Mutating a helical minibinder against UreG

A leucine on a surface helix of the urease accessory protein UreG offered a binder something greasy to rest against, in a site that also held small side chains and charged ones. The target came from Pseudomonadota, and the design was a minibinder of 75 residues.

Target sequence: MDTAGCRMSSQSPVLMVGIDGPIGSGKTTLIDAICRRLRSRCEIAVIANDAFTVEDAAFLVRGETLSAERIRGVRTRGASHVAMNLSAIDDLKRTIPGLEVILVESDGDNLSARFSSALFHLTIYVVDVAAGDRLPRKGGAGIARSDLLVVNKMDLAPYVGVSLSVMEQEIRKVRGPLPYAFTNLKTGNGIERVVETIQARKSA

Starting binder: SYSDEPLTLEQRETMFEDLSIKYAIKRKAGEKLSDEELEGVRYLQGQIKRAANSPDATEEDRELYKAFLTFVKLV

In silico complex, binder last:
Amino acid sequence: MDTAGCRMSSQSPVLMVGIDGPIGSGKTTLIDAICRRLRSRCEIAVIANDAFTVEDAAFLVRGETLSAERIRGVRTRGASHVAMNLSAIDDLKRTIPGLEVILVESDGDNLSARFSSALFHLTIYVVDVAAGDRLPRKGGAGIARSDLLVVNKMDLAPYVGVSLSVMEQEIRKVRGPLPYAFTNLKTGNGIERVVETIQARKSA
Amino acid sequence: SYSDEPLTLEQRETMFEDLSIKYAIKRKAGEKLSDEELEGVRYLQGQIKRAANSPDATEEDRELYKAFLTFVKLV
């Protein structure tokens, strides 16, 4: 009877979620918000990439986003980003029984299409409204083709002279049917769409 | 085939990342590296080890070797 659950564990691949975007867009804050919503329902872990430090991982540990054994910092300077991330993934899988989701934070805006296709089942790209309401048309692959685009700090739009309606029009032109969410991660506004996207991909 | 000429640090780093991506893609598909790809791993291992053990080795050369040994354990 119970063997069906054991067989599922041998067939239960971990959902790899890549989180990319410019420095300062709110990637680490988004990861914290996702984890706080999912940690009671899902075996989740985090890898935070950083060129020179492990400060993003330390931030998550200090905030008790997850228990420390579920968070890995990877220093990316002078080493293969892919190899070090694969090693961290394997370590997490070995040490966390029933692991279901790993969130991987990029070191700035640096996930190539090759890197993403090699590691991730789901890509989330994070920008903020200070990028401007016309930026979606001039933005790169992350804005155009990520599985989910997150536009953070929506509350700042009036202070930086951005029209959210114009920005949304530009996003729709560039992304077509691909989903997006406007968020204020300080209040948690919009995070439900992000969590639902991850859960839907985990169940597919 | 592979040259005996020493690679630069940048060349070793680039080859390491390229091999790592190839491995990751195949692993995701449930596949193993081919014999030719494993030969490439062995070639790069020799280049990285030689650079790290050179009298002129830098800290960067030694760190790359440590990282590459981690990768070898994965493959």
């Amino acid at each position: 009877m119970d063997t069906a659950g054991c067989r599922m564990s041998s067939q239960s691949p971990v959902l790899m979620v890549g989180i990319d975007g410019p420095i300062g867009s709110g990637k680490t804050t988004l990861i914290d918000a996702i984890c706080r919503r999912l940690r009671s329902r899902c075996e989740i872990a985090v890898i935070a990439n950083d060129a020179f430090t492990v400060e993003d991982a330390a931030f998550l540990v200090r905030g008790e986003t997850l228990s420390a054994e579920r968070i890995r910092g990877v220093r990316t300077r002078g080493a293969s980003h892919v190899a070090m991330n694969l090693s961290a993934i394997d370590d997490l899988k070995r040490t966390i029984p029933g692991l279901e989701v790993i969130l991987v934070e990029s070191d700035g805006d640096n996930l190539s299409a090759r890197f993403s296709s090699a590691l991730f089942h789901l890509t989330i790209y994070v920008v903020d409204v200070a990028a401007g309401d016309r930026l979606p048309r001039k933005g790169g692959a992350g804005i155009a083709r990520s599985d989910l685009l997150v536009v953070n700090k929506m509350d700042l739009a009036p202070y930086v002279g951005v029209s959210l309606s114009v920005m949304e029009q530009e996003i729709r032109k560039v992304r077509g049917p691909l989903p997006y969410a406007f968020t204020n991660l300080k209040t948690g506004n919009g995070i439900e769409r992000v969590v639902e996207t991850i859960q839907a991909r985990k169940s597919a | 085939s592979y040259s005996d000429e020493p690679l630069t640090l940048e060349q070793r780093e680039t080859m390491f990342e390229d091999l790592s991506i190839k491995y990751a893609i195949k692993r995701k598909a449930g596949e193993k590296l081919s014999d030719e790809e494993l030969e490439g791993v062995r070639y790069l291992q020799g280049q990285i080890k030689r650079a790290a053990n050179s009298p002129d080795a830098t800290e960067e050369d030694r760190e790359l070797y440590k990282a590459f040994l981690t990768f070898v354990k994965l493959v």

That leucine was the target's Leu86. In the starting model, the binder's first helix lay across it and the target's Ser80, Val82 and Ala83, also reaching Arg114 and Ala118, while the third helix met Ala83, Met84, Leu86 and Ser87. Every target residue named here is numbered 77 or higher, so lower numbers belong to the binder.

All structures and outcomes came from computation, with no measurement at the bench. Each variant was made from, and compared with, the best design up to that point, called the template.

1. Ser20Leu in the first helix and Leu74Ser in the third were together predicted to be very damaging. Ser20 had donated or accepted a hydrogen bond at the target's Ser80, which leucine could not do, although it kept Val82 and Ala83 and reached Leu86. Ser74 hydrogen-bonded to Asp90 but gave up the packing against Leu86 and Ser87. The binder's Phe16 also came away from Ser80, and Phe71 from Ala83, suggesting a wider disturbance that either mutation could have caused.

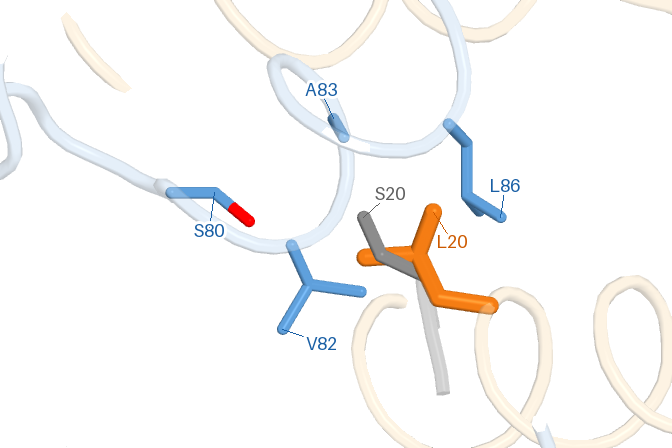
Ser20Leu beside the target's Ser80, Val82, Ala83 and Leu86, with the old side chain in gray, the new one in orange and target residues in blue. Each close-up shows one of several predicted models, with close polar atoms joined by dashes; the text follows the consensus of the predictions, so the two can differ.

2. Phe71Trp, in the third helix, was inferior by the score. Both rings rested on the target's Ala83, and the binder's Leu74 gained a contact with Asp90. The bigger ring found no new partner, but the contacts did not explain the decline.

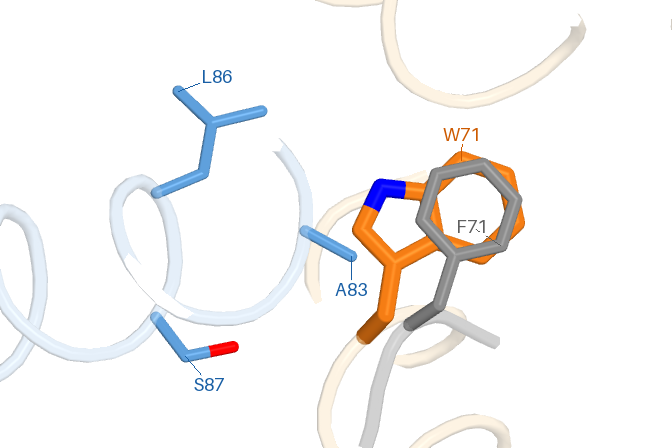
Phe71Trp with the target's Ala83, Leu86 and Ser87.

3. In the first helix, Lys28Ile was predicted to be harmful. The lysine had hydrogen-bonded to the target backbone at Ser117 and Phe120, whereas isoleucine only leaned on Ala118. The binder also lost Asp18's salt bridge to Arg114 and Ile25's contact with Ala118. Backbone carbonyls welcome a long side chain tipped with a hydrogen-bond donor, and a short hydrocarbon was probably a poor substitute.

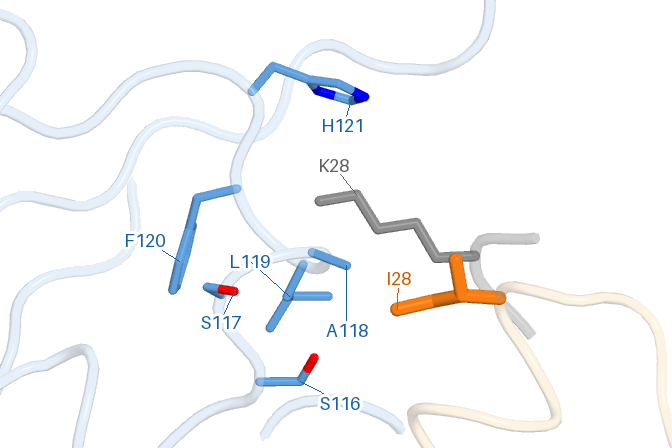
Lys28Ile alongside the target's stretch from Ser116 to His121.

4. The first-helix pair Ile25Leu and Arg27Gln was superior by the score, and this variant became the template. Leu25 sat against the target's Ala118, as isoleucine had. Arg27 had formed a salt bridge with Asp90 but also lay near the positive Lys93, while the neutral Gln27 only grazed Leu86. The binder's Leu74 now reached Asp90. Relief from charge repulsion may have outweighed the lost salt bridge, although neither mutation was tested alone.

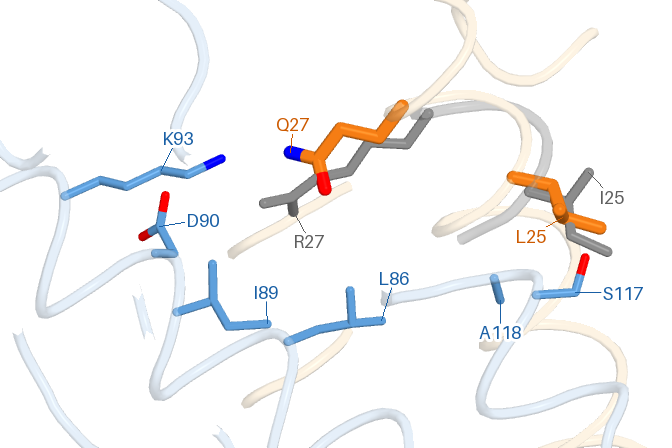
Arg27Gln and Ile25Leu with target residues including Leu86, Asp90, Lys93 and Ala118.

5. Combining Glu13Pro with Asp18Lys, both in the first helix, was predicted to be highly harmful. Proline kept the glutamate's contact with the target's Ala79. Lys18, however, found no stable partner to replace the salt bridge with Arg114, and the binder's Ile21 lost its hold on that arginine too. Facing one positive charge with another was a plausible cause, but proline can also distort a helix, and the two effects could not be separated.

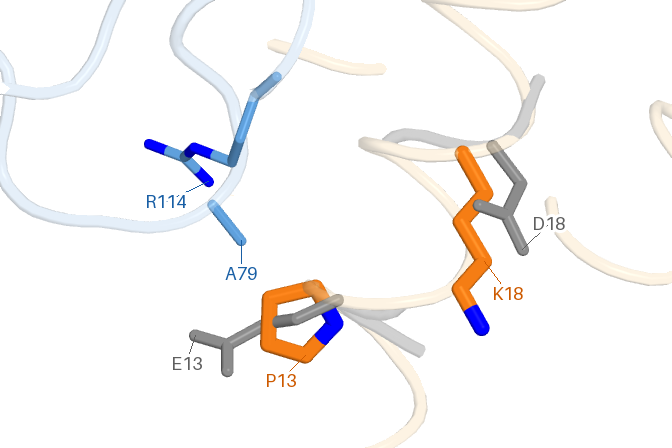
Glu13Pro and Asp18Lys with the target's Ala79 and Arg114.

6. Phe16Tyr left the design far inferior by the score. This first-helix phenylalanine had lain against the target's Ser80 and Ala83, and tyrosine retained only Ala83. The two side chains differ by just a hydroxyl, so the spot may have lacked either the room or a hydrogen-bonding partner for it.

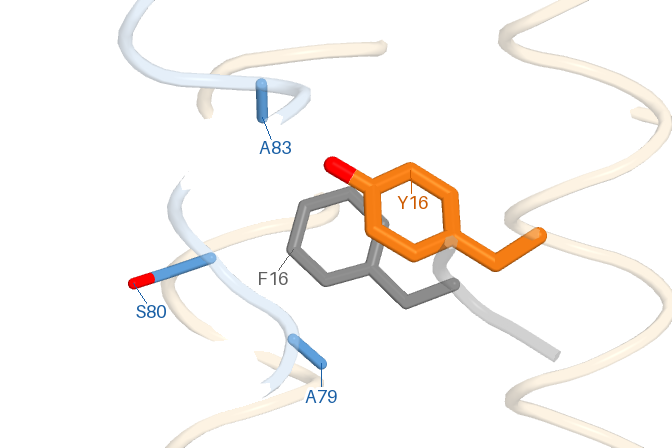
Phe16Tyr next to the target's Ala79, Ser80 and Ala83.

7. At the same position, Phe16Met was predicted to be damaging. Methionine merely brushed the target's Ser80 and Ala83, where the ring had made firm contact. Taken with the tyrosine result, this suggested that the surface preferred a flat, wholly nonpolar ring to either a flexible chain or a ring with a polar tip.

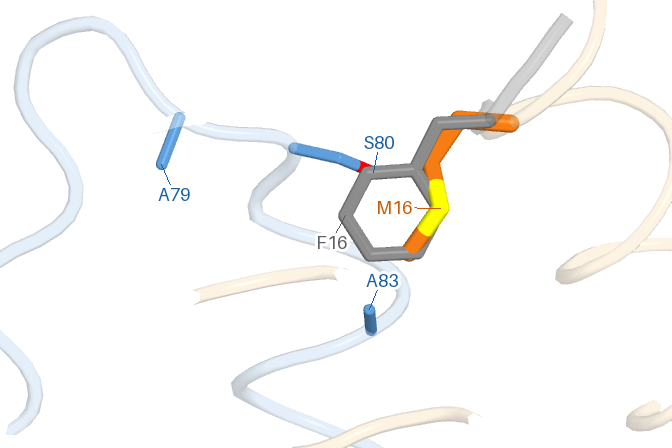
Phe16Met next to the target's Ala79, Ser80 and Ala83.

8. By the score, Gln27Leu was inferior to the template. Glutamine and leucine each made only glancing contact with the target's Leu86, so the contacts gave no clear reason. A polar side chain may simply have suited a position with so little to pack against.

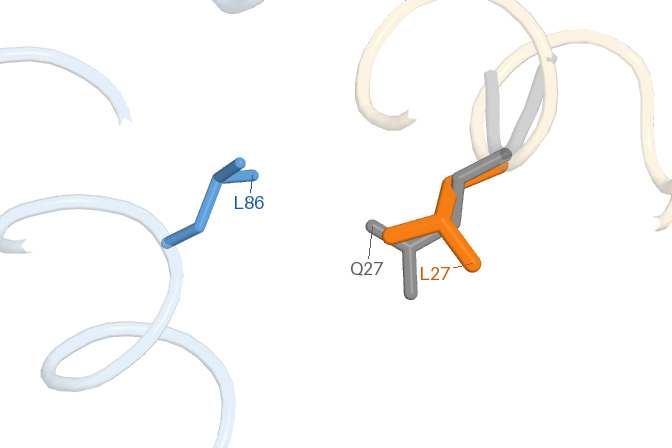
Gln27Leu and the target's Leu86.

9. Ser20Gln and Ile21Tyr, neighbours in the first helix, were jointly predicted to be severely damaging. In the template, Ser20 nestled against the target's Val82 and Ala83, and Ile21 against Val82 and Arg114. The variant could not be placed reliably on the target, so its contacts were unknown. Both replacements were larger, which made crowding around Val82 a reasonable guess.

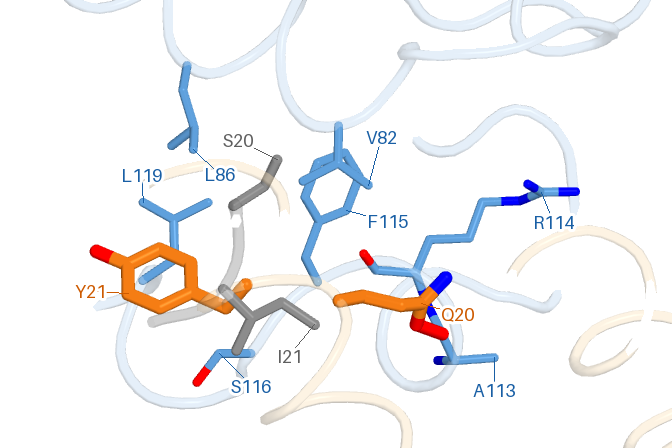
Ile21Tyr and Ser20Gln with target residues including Val82, Leu86 and Arg114.

10. Tyr43Phe, in the second helix, was predicted to be harmful. Neither residue made lasting contact with the target, leaving the result unexplained at the interface. The missing hydroxyl might have mattered within the binder's own fold.

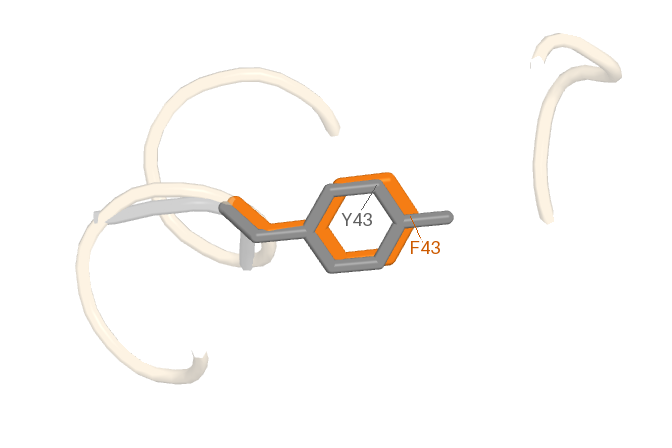
Tyr43Phe, with no target residue near enough to be drawn.

11. The Ile21Trp variant was far inferior by the score. Tryptophan kept the isoleucine's contacts with the target's Val82 and Arg114 and extended to Phe115 and Ala118. Meanwhile, Ala118 lost touch with the binder's Ala24 and met Lys28 instead. The bulky ring may have shifted the way the first helix sat, which would explain why touching more of the target brought no benefit.

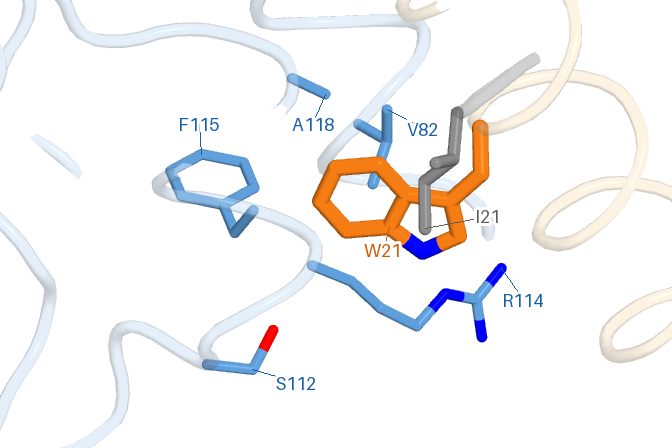
Ile21Trp among the target's Val82, Ser112, Arg114, Phe115 and Ala118.

12. In the third helix, Thr70Ile was predicted to be helpful, and it joined the template. The threonine had by this stage only skimmed the target's Ser87, whereas isoleucine settled against Met84. Both side chains branch close to the backbone, but isoleucine is longer and entirely nonpolar, which probably made it a better match for methionine.

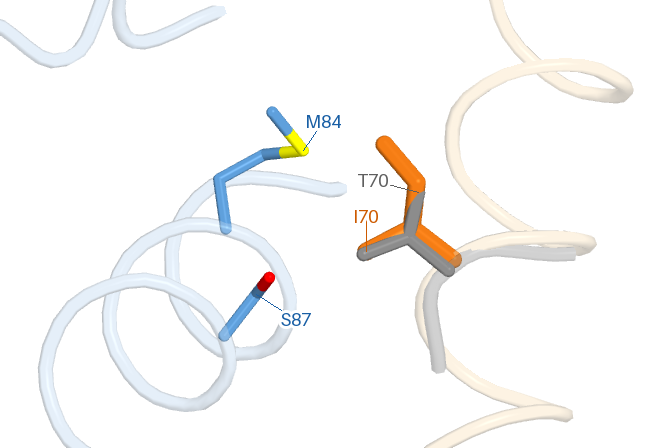
Thr70Ile with the target's Met84 and Ser87.

13. Ala67Asp, a turn away on the same helix, was predicted to be advantageous and was carried forward. Alanine had scarcely reached the target's Ser80 and Met84. Aspartate rested against both, hydrogen-bonded to Ser80 and formed a salt bridge with Arg77 in a target loop. The gain likely came from placing a short acidic side chain where both a positive charge and a hydrogen-bond donor were available.

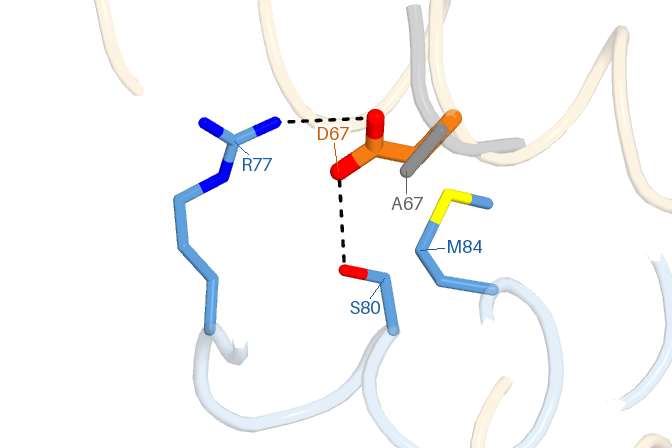
Ala67Asp with the target's Arg77, Ser80 and Met84.

14. The charge reversal Glu13Lys was predicted to be tolerated, scoring about level with the template, which stayed unchanged. Lysine lay against the target's Ala79 just as glutamate had. That contact probably used the hydrocarbon stem common to both, with little regard for the charge at the tip.

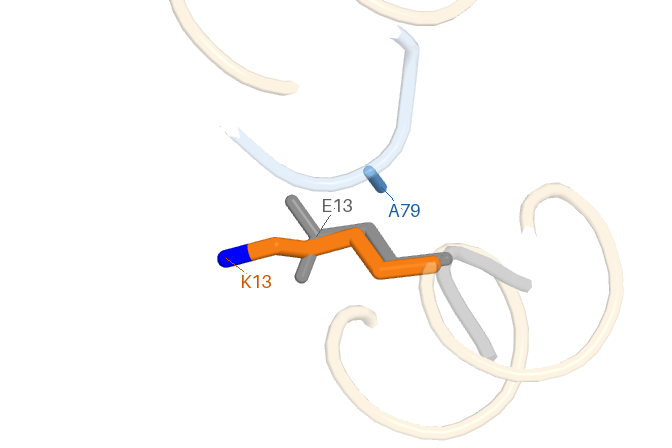
Glu13Lys beside the target's Ala79.

15. Together, Ser20Ile and Ala24Asp were predicted to be very harmful. The original small residues had sat on the contact face of the first helix, Ser20 against the target's Val82 and Ala83, and Ala24 against Leu86 and Ala118. No trustworthy arrangement of the complex emerged for the variant. Added bulk at position 20, a charge pressed into nonpolar surroundings at position 24, or both could have been responsible.

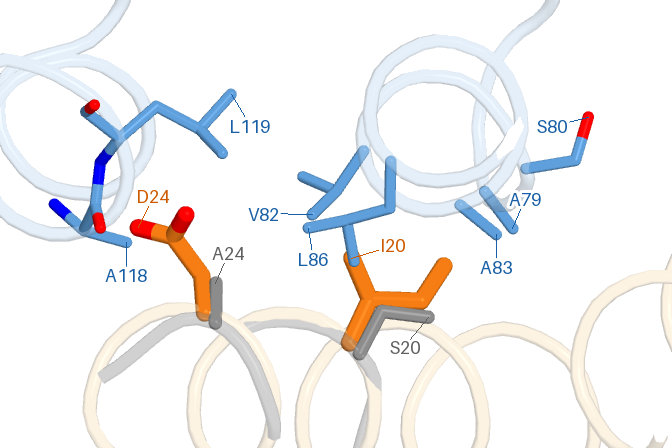
Ser20Ile and Ala24Asp laid onto the earlier design's pose, with target residues including Val82, Ala83, Leu86 and Ala118.

16. Glu37Asp, in the second helix, was predicted to be harmless but offered no clear gain, so it was not kept. Neither side chain engaged the target in a steady way, and the mutation preserved the negative charge, consistent with the lack of effect.

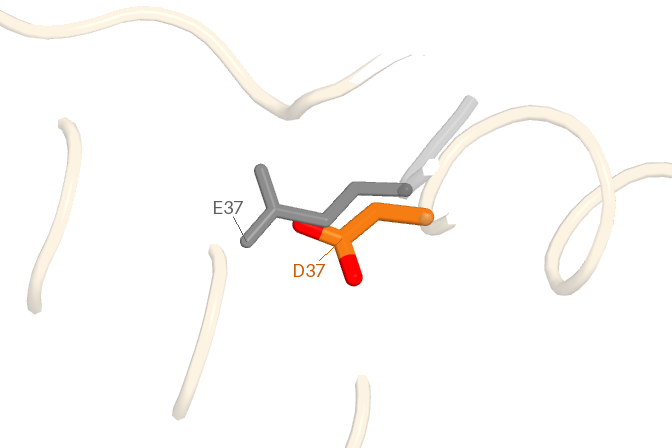
Glu37Asp, with no target residue within drawing distance.

The best design overall was variant 13, which carried Ile25Leu, Arg27Gln, Ala67Asp and Thr70Ile. It was far superior to the starting binder by the score, and its interface was predicted with confidence.

Final binder: SYSDEPLTLEQRETMFEDLSIKYALKQKAGEKLSDEELEGVRYLQGQIKRAANSPDATEEDRELYKDFLIFVKLV

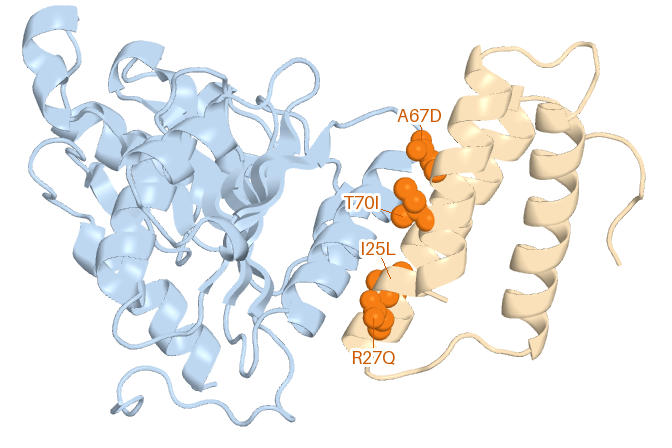
The whole final complex, with the target in pale blue, the binder in pale orange and the side chains that differ from the start as orange spheres.

On the binder's first helix, the predictions favored a closely fitted, mostly nonpolar face with charged anchors. Phe16 supplied a plain aromatic ring for the target's Ser80 and Ala83. Small residues at positions 20 and 24 lay over Val82, Ala83, Leu86 and Ala118, while medium aliphatic ones at 21 and 25 met Val82, Arg114 and Ala118. The anchors were an acid at 18 for Arg114 and a lysine at 28 for the backbone of Ser117 and Phe120.

On the third helix, they favored an aspartate at 67 for the target's Arg77 and Ser80, an isoleucine at 70 for Met84 and a phenylalanine at 71 for Ala83, with Leu74 retained over Leu86, Ser87 and Asp90. The preferences at positions 18, 20, 24, 25 and 74 were less certain, since these were only ever mutated in pairs.

The changes to avoid, by these predictions, were extra bulk at 20, 21 or 71, tyrosine or methionine at 16, and greasy replacements at 27 or 28, along with, more tentatively, a positive charge at 18 or an acid at 24. Tyr43 was best kept despite lying away from the target, while position 13 accepted either charge. The clearest predicted gains came where a side chain that had hardly reached the target was given the length and chemistry to match the residues opposite it.